Interviewer: Let's start with the target, a DUF1330 domain-containing protein from Actinomycetes, and the nanobody set against it. The two sequences are below. How does the starting design sit?
Target: MTVRLCALLWPHDGKDTELRRYEDAVLPLLTEHGGTLVARETVTRTSPDDPLEIHVLEFRDQAGLDGYLTDPRRLALEDDRVRAIARSQVLRLRA
Starting design: QVQLQESGGGLVQAGGSLRLSCAASGNIDSLLGLGWYRQAPGKEREFVAAIFWNGVIHYADSVKGRFTISRDNAKNTVYLQMNSLKPEDTAVYYCASTENGYWGQGTQVTVSS

Computed backbone of the complex, before any changes:
Amino acid sequence: MTVRLCALLWPHDGKDTELRRYEDAVLPLLTEHGGTLVARETVTRTSPDDPLEIHVLEFRDQAGLDGYLTDPRRLALEDDRVRAIARSQVLRLRA
Amino acid sequence: QVQLQESGGGLVQAGGSLRLSCAASGNIDSLLGLGWYRQAPGKEREFVAAIFWNGVIHYADSVKGRFTISRDNAKNTVYLQMNSLKPEDTAVYYCASTENGYWGQGTQVTVSS
């Protein structure tokens, strides 16, 4: 069953570049897990309540999403993720 | 709409042990894993350990061999067993979802020398 997601990402104050760098490093791993980056949008933020980035991701199945999230290369960057990204929200989308 | 509640923090002597618990409630089927993070005064938050529902477990190098993360599926609870505690482990410990941005309120761990 295809899994389709929208991820909203908020950086820590002053950490926009670090968020982009982290995402630049991990998003290429998607294809190794049957995943596709459908869209990666940068928000024209008018307040801190707006996310910096919005990603639409699609995986062939749940096992692909699980594999991406637990890829050792991604897990090696967990401190980078936590230091750059203050908040995230993940929405399941209709396929 | 996931609620995470930590418990088990406290004051302990160096070399001692504590067991932290994170109870998850609400729409827990949306979770793909839970992790522990910590923040000491004046320092950035750092990763401690995570357990994913596919069975993968990951530890920060600073805690490997001393801390063990585990899950009790029947109680929707994740535990962090902390052994051989050191003063540098002193921090507020937070439970958080690995993807969804849900965070607990934190529980204080203080390790006295």

Designer: Everything here, from the structures to the binding outcomes, is computed; nobody has measured any of it. In the model, the nanobody covers a helical stretch of the target and a neighboring strand. From the binder's CDR1, L32 rests on the target's L69. In CDR2, F52 packs against T70 and L75, N54 meets D66 and hydrogen-bonds to T70, V56 covers T70, and H58 packs on L75 and hydrogen-bonds to its backbone. In CDR3, E99 touches L69, and its backbone bonds to S88. The framework helps too: E44 forms salt bridges with K15 and R83, Y37 bonds to E78 and R81, and R45 and F47 pack nearby.

Interviewer: If we swap in the H58→S, G101→A mutant, does the binder hold onto the target any differently?

Designer: Not really; predicted binding stays about the same, so the working design is unchanged. H58 gives up its packing and its bond to L75's backbone, and S58 only grazes L75. A101 touches the target as lightly as G101 did. L32 also loses L69, and Y37 loses its bond to R81. Losses like these would normally lead us to expect a drop in predicted binding, so the contacts don't explain the tie.

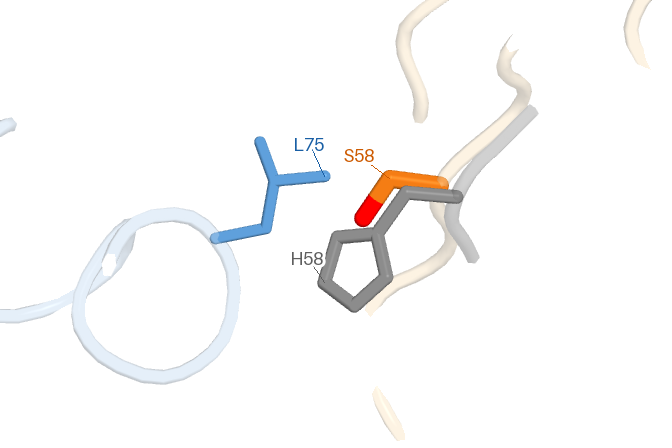
H58→S beside the target's L75, with the old side chain gray, the new one orange and the target's residues blue. Dashes in these pictures mark polar contacts in a single prediction; a bond that most other predictions lack is treated as absent in the text.

Interviewer: Good or bad for binding: F52→L with H58→F, both in CDR2?

Designer: Bad, and by a large margin in the predictions. F52 had covered T70 and L75, while H58 packed on L75 and bonded to its backbone. With both replaced, the model can't settle on a way to dock the binder. Phenylalanine's side chain can't hydrogen-bond as histidine's can, which may matter at 58, but the pair can't be separated. The working design stays.

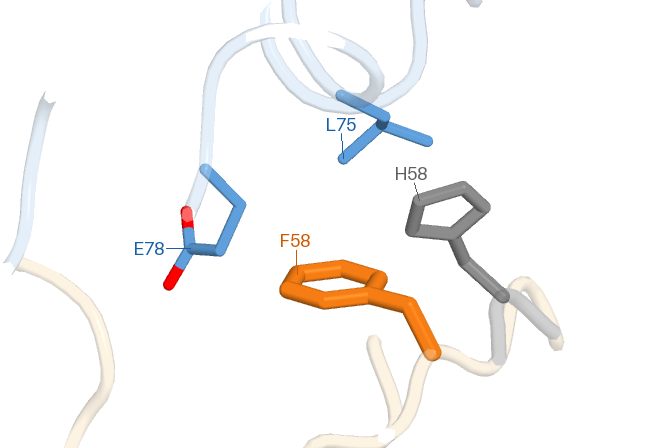
H58→F near the target's L75 and E78.

Interviewer: Would you be able to tell me whether F52→L plus N54→Y damages the interface?

Designer: Yes, binding likely suffers, and badly. N54 had sat against D66 and bonded to T70, next to F52's contacts with T70 and L75. The mutant has no dependable docked structure, so its new contacts can't be read. One possible reason is that leucine lacks the aromatic ring of F52, but tyrosine's extra bulk at 54 could be equally to blame. We keep the working design.

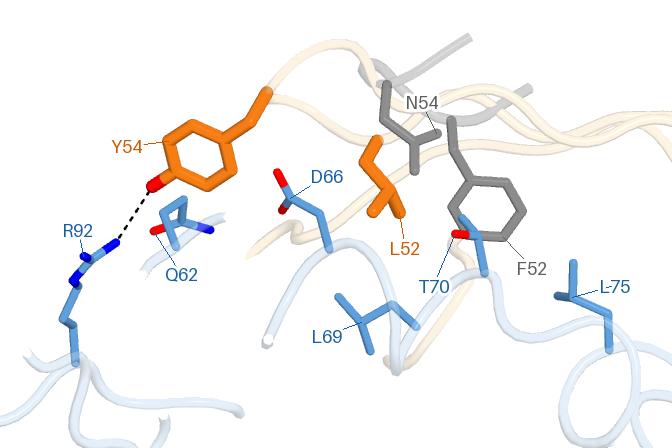
F52→L and N54→Y among the target's Q62, D66, L69, T70, L75 and R92.

Interviewer: True or false: F52→L with N100→R makes the binder a weaker binder of the target.

Designer: True; it is predicted to become much weaker. N100, in CDR3, had only light contact with S88, Q89 and V90, while F52 held T70 and L75. Again, no reliable pose emerges. The target's R81 is close by, so a second positive charge may be unwelcome, though F52→L could account for the drop by itself. The working design carries on.

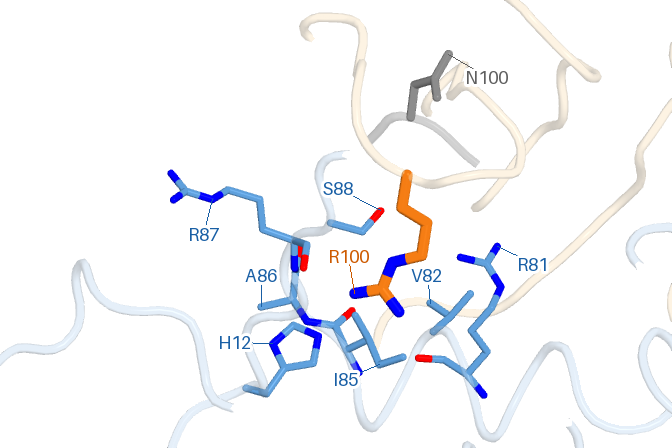
N100→R, laid onto the earlier design's pose, near the target's H12, R81, V82, I85, A86, R87 and S88.

Interviewer: Does L32→M, a single change in CDR1, improve binding, or is it a liability?

Designer: It improves binding, according to the prediction. L32 packed on L69 alone; M32 reaches both L65 and L69. Methionine's longer hydrophobic side chain probably suits this greasy part of the helix. As nothing else changed, the predicted gain belongs to this position, and M32 joins the working design.

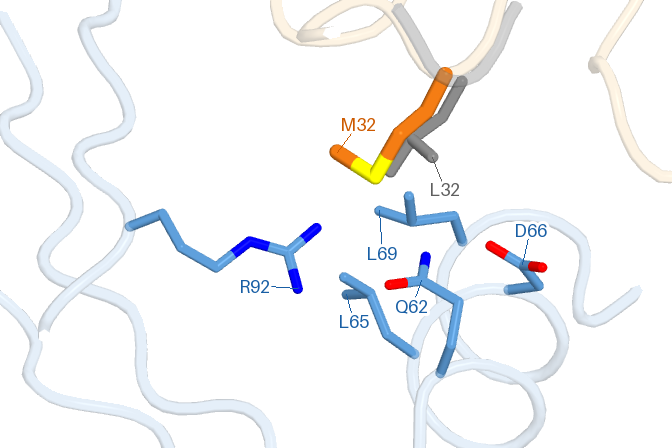
L32→M near the target's Q62, L65, D66, L69 and R92.

Interviewer: If we swap in the V56→H, H58→Y mutant, does the binder hold on any differently?

Designer: Yes, it loses hold, with a large predicted drop. H56 still packs on T70, as V56 did, and Y58 still packs on L75. What disappears is H58's bond to L75's backbone, along with N54's bond to T70. Losing two polar ties may outweigh the packing that remains, but either change could be responsible. The working design keeps V56 and H58.

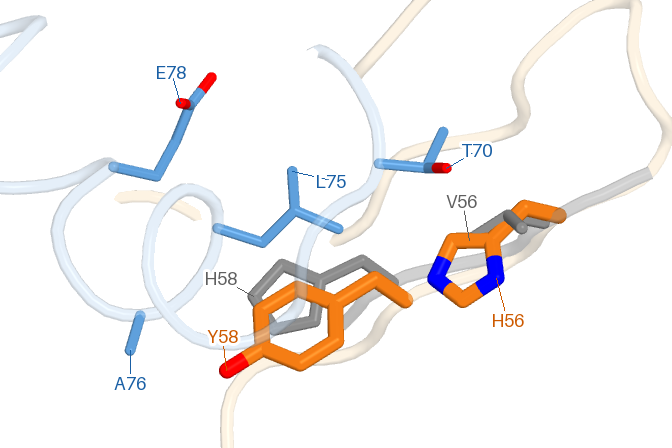
V56→H and H58→Y beside the target's T70, L75, A76 and E78.

Interviewer: Good or bad for binding: F52→I together with N54→H?

Designer: Bad, and heavily so by prediction. F52's packing on T70 and L75 and N54's contacts with D66 and T70 are both put at risk, and the model finds no trustworthy arrangement to replace them. Isoleucine is hydrophobic but smaller than phenylalanine and not aromatic, which may leave the surface poorly covered. The share due to N54→H is unknown. The working design stands.

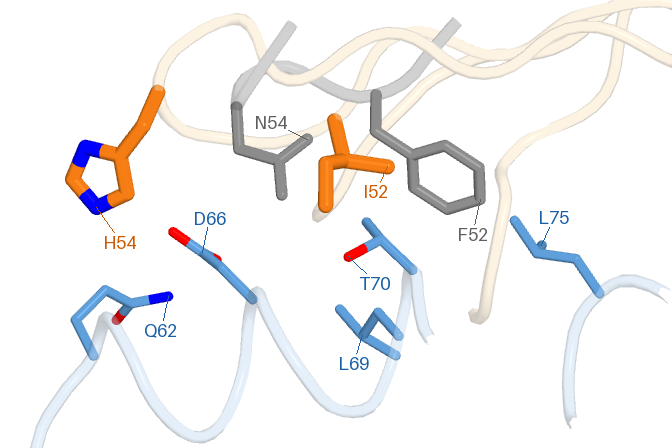
F52→I and N54→H among the target's Q62, D66, L69, T70 and L75.

Interviewer: Would you be able to tell me whether M32→F with E99→D damages the interface?

Designer: No, it likely benefits binding. F32 keeps M32's contacts with L65 and L69 and adds R92. D99 does what E99 was doing, packing on V90 while its backbone bonds to S88. Y37 loses its bond to R81. An aromatic ring can pack on both leucines and an arginine, which may help, but the two changes share the credit. Both enter the working design.

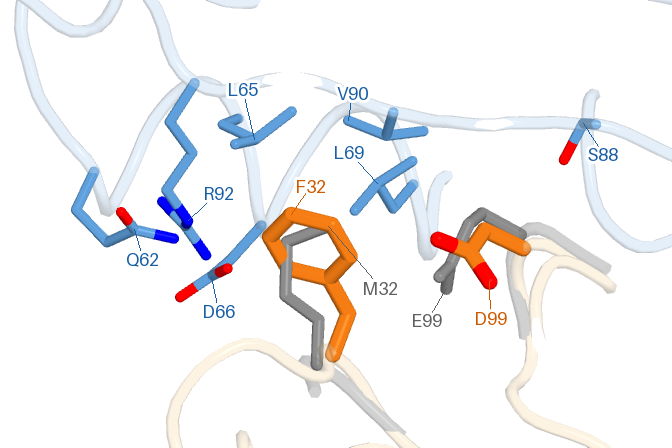
M32→F and E99→D near the target's Q62, L65, D66, L69, S88, V90 and R92.

Interviewer: True or false: F52→H with H58→Y makes this a weaker binder.

Designer: True; it is predicted to become weaker. H52 packs only on T70, where F52 also covered L75. Y58 packs on L75 and A76 but lacks H58's bond to L75's backbone. Y37 regains R81, and R45's backbone bonds to R83, yet R45 loses its packing on V82 and D99 loses V90. Histidine is more polar than phenylalanine, so it may suit this hydrophobic spot less. The working design is kept.

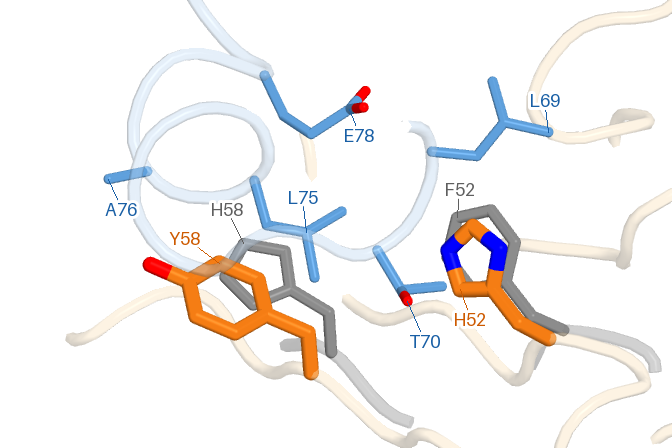
F52→H and H58→Y near the target's L69, T70, L75, A76 and E78.

Interviewer: Does N54→Y plus H58→L improve binding, or is it a liability?

Designer: It's a liability, and a large one in the predictions. N54 was bonding to T70, and H58 to the backbone of L75. Leucine's side chain can't hydrogen-bond at all, and tyrosine is far bulkier than asparagine; either could be the trouble. The docked position is too uncertain to show which. The working design remains.

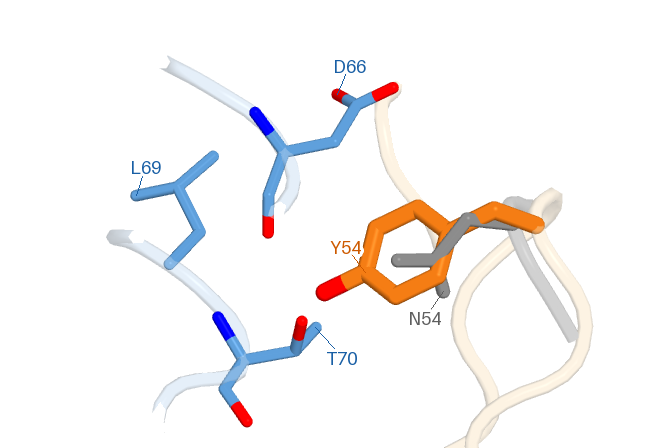
N54→Y, laid onto the earlier design's pose, near the target's D66, L69 and T70.

Interviewer: If we swap in the F32→L, W53→S mutant, does the hold change?

Designer: Yes, it loses some hold, by prediction. L32 still packs on L65 and L69 but no longer reaches R92, as F32 did. W53 had no steady contact with the target, and S53 merely brushes D66. The visible loss is at 32, where leucine is smaller and lacks the ring, but W53→S can't be cleared. Nothing is carried forward.

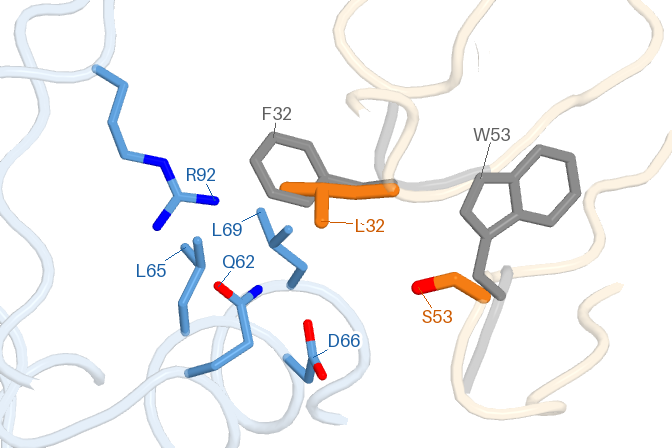
F32→L and W53→S near the target's Q62, L65, D66, L69 and R92.

Interviewer: Good or bad for binding: N54→Y with G101→S?

Designer: Bad, with a large predicted loss. Y54 packs on D66 but gives up N54's bond to T70. S101 lightly touches S88, Q89 and V90, where G101 touched only S88, and F52 gains L69. Those gains don't rescue the mutant. Tyrosine's bulk may cost more at 54 than its packing returns, though the changes came together. The working design stays put.

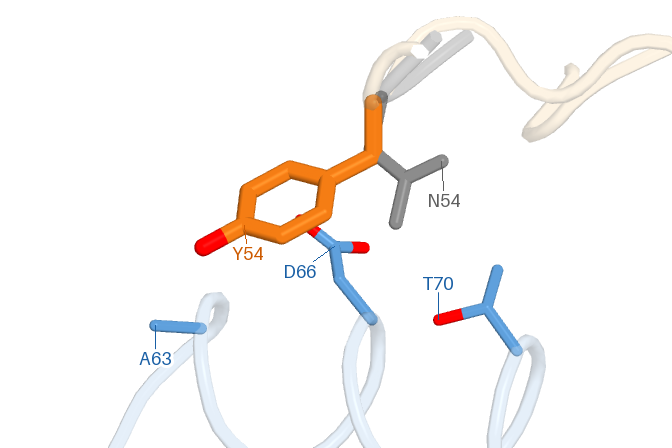
N54→Y near the target's A63, D66 and T70.

Interviewer: Would you be able to tell me whether T98→V with G101→S, both in CDR3, damages the interface?

Designer: No, it likely benefits binding. V98 keeps the backbone bond to R81 that T98 made. S101's side chain now bonds to the backbone of V90, something glycine, with no side chain, could not do. R45 gains a bond to A86's backbone and F52 packs on L69, while F47's backbone loses D79. The new serine bond may help, but the pair shares the credit. Both changes join the working design.

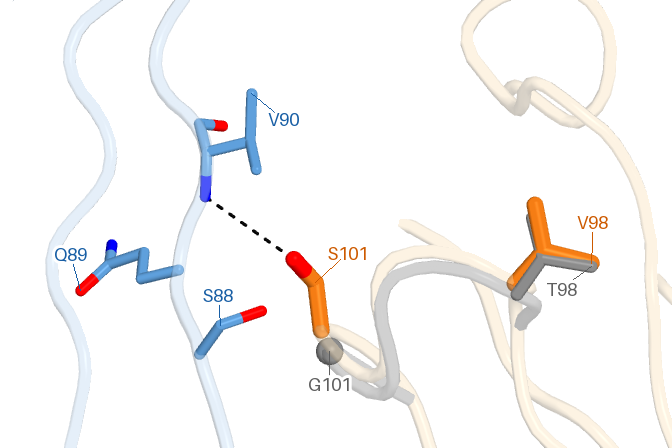
T98→V and G101→S near the target's S88, Q89 and V90.

Interviewer: True or false: V98→Y makes the binder weaker.

Designer: True; it is predicted to become much weaker, and this change stands alone. Y98 keeps the backbone bond to R81 and adds one to R74. Y37 also gains E78, and F47's backbone regains D79. Against that, R45 loses A86's backbone, F52 loses L69 and D99 loses V90. Tyrosine is much larger than valine, so it may be disturbing its neighbors. V98 stays in the working design.

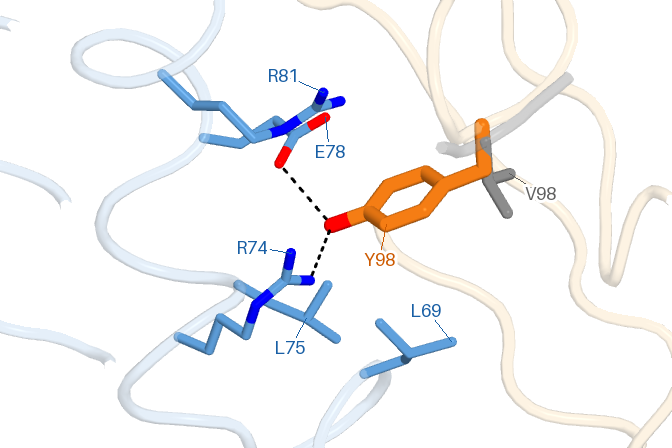
V98→Y near the target's L69, R74, L75, E78 and R81.

Interviewer: Does F32→V plus D99→G improve binding, or is it a liability?

Designer: It's a liability, with a large predicted loss. V32 packs only on L69, while F32 also held L65 and R92. G99's backbone still bonds to S88, but D99's backbone bond to R81 and its packing on V90 are gone. N54 loses T70, V98 loses R81 and R45 loses A86's backbone, despite new bonds from Y37 to E78 and R81 and from F47's backbone to D79. Both replacements are smaller, which probably leaves less surface covered. The working design is unchanged.

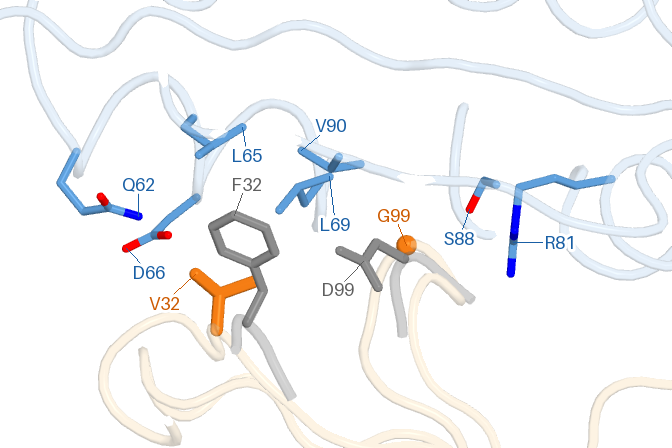
F32→V and D99→G near the target's Q62, L65, D66, L69, R81, S88 and V90.

Interviewer: If we swap in the F32→L, F52→Y mutant, does the binder hold on any differently?

Designer: Not really; predicted binding is about the same. L32 packs only on L65, losing L69 and R92, but Y52 keeps all of F52's contacts with L69, T70 and L75. Tyrosine retains the aromatic ring, which may be why it is tolerated here. The working design stays as it was.

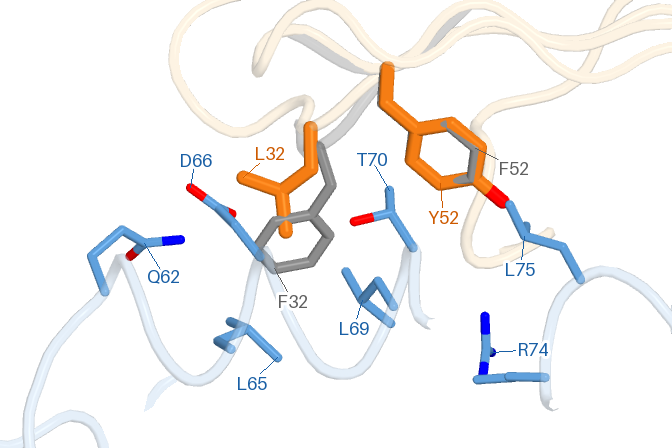
F32→L and F52→Y near the target's Q62, L65, D66, L69, T70, R74 and L75.

Interviewer: So which design comes out best overall?

Designer: The one carrying F32, V98, D99 and S101, which is predicted to bind far better than the starting design.
Final design: QVQLQESGGGLVQAGGSLRLSCAASGNIDSLFGLGWYRQAPGKEREFVAAIFWNGVIHYADSVKGRFTISRDNAKNTVYLQMNSLKPEDTAVYYCASVDNSYWGQGTQVTVSS

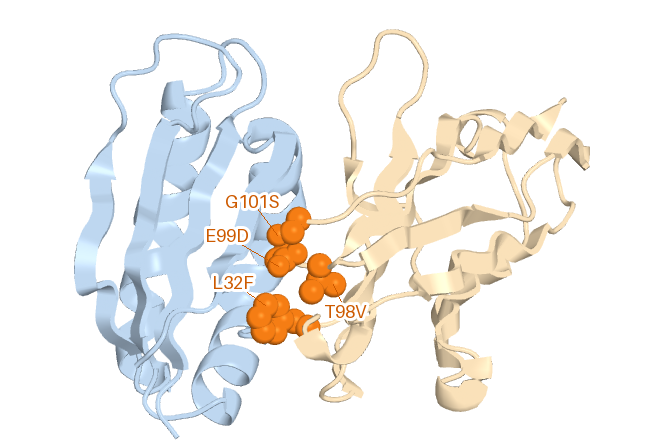
The whole final complex, with the target pale blue, the binder pale orange and the side chains that differ from the start shown as orange spheres.

Interviewer: What does this target want from a binder?

Designer: The predictions favor a large hydrophobic side chain at 32, over L65 and L69. Methionine beat leucine on its own, and phenylalanine came in with a winning pair; valine appeared only in a losing one. Leucine lost once and tied once, so the preference for phenylalanine is not firm.

At 52, keep an aromatic ring over T70 and L75. Leucine, isoleucine and histidine appeared only in losing mutants, while tyrosine held level, though all of them had company.

At 54, asparagine's bond to T70 looks worth keeping: tyrosine and histidine fared badly every time, always alongside another change. At 58, histidine is the safe choice. Phenylalanine, tyrosine and leucine came only with losses, yet serine tied, so the bond to L75's backbone may not be essential. V56 is also best left alone, on thinner evidence.

In CDR3, avoid bulky tyrosine at 98, the clearest warning here because it was tested alone; valine works. Aspartate at 99 and serine at 101 belong to winning pairs, facing S88 and V90. An added positive charge at 100, near R81, is a doubtful bet. In the framework, E44 suits the positive K15, though no change tested it.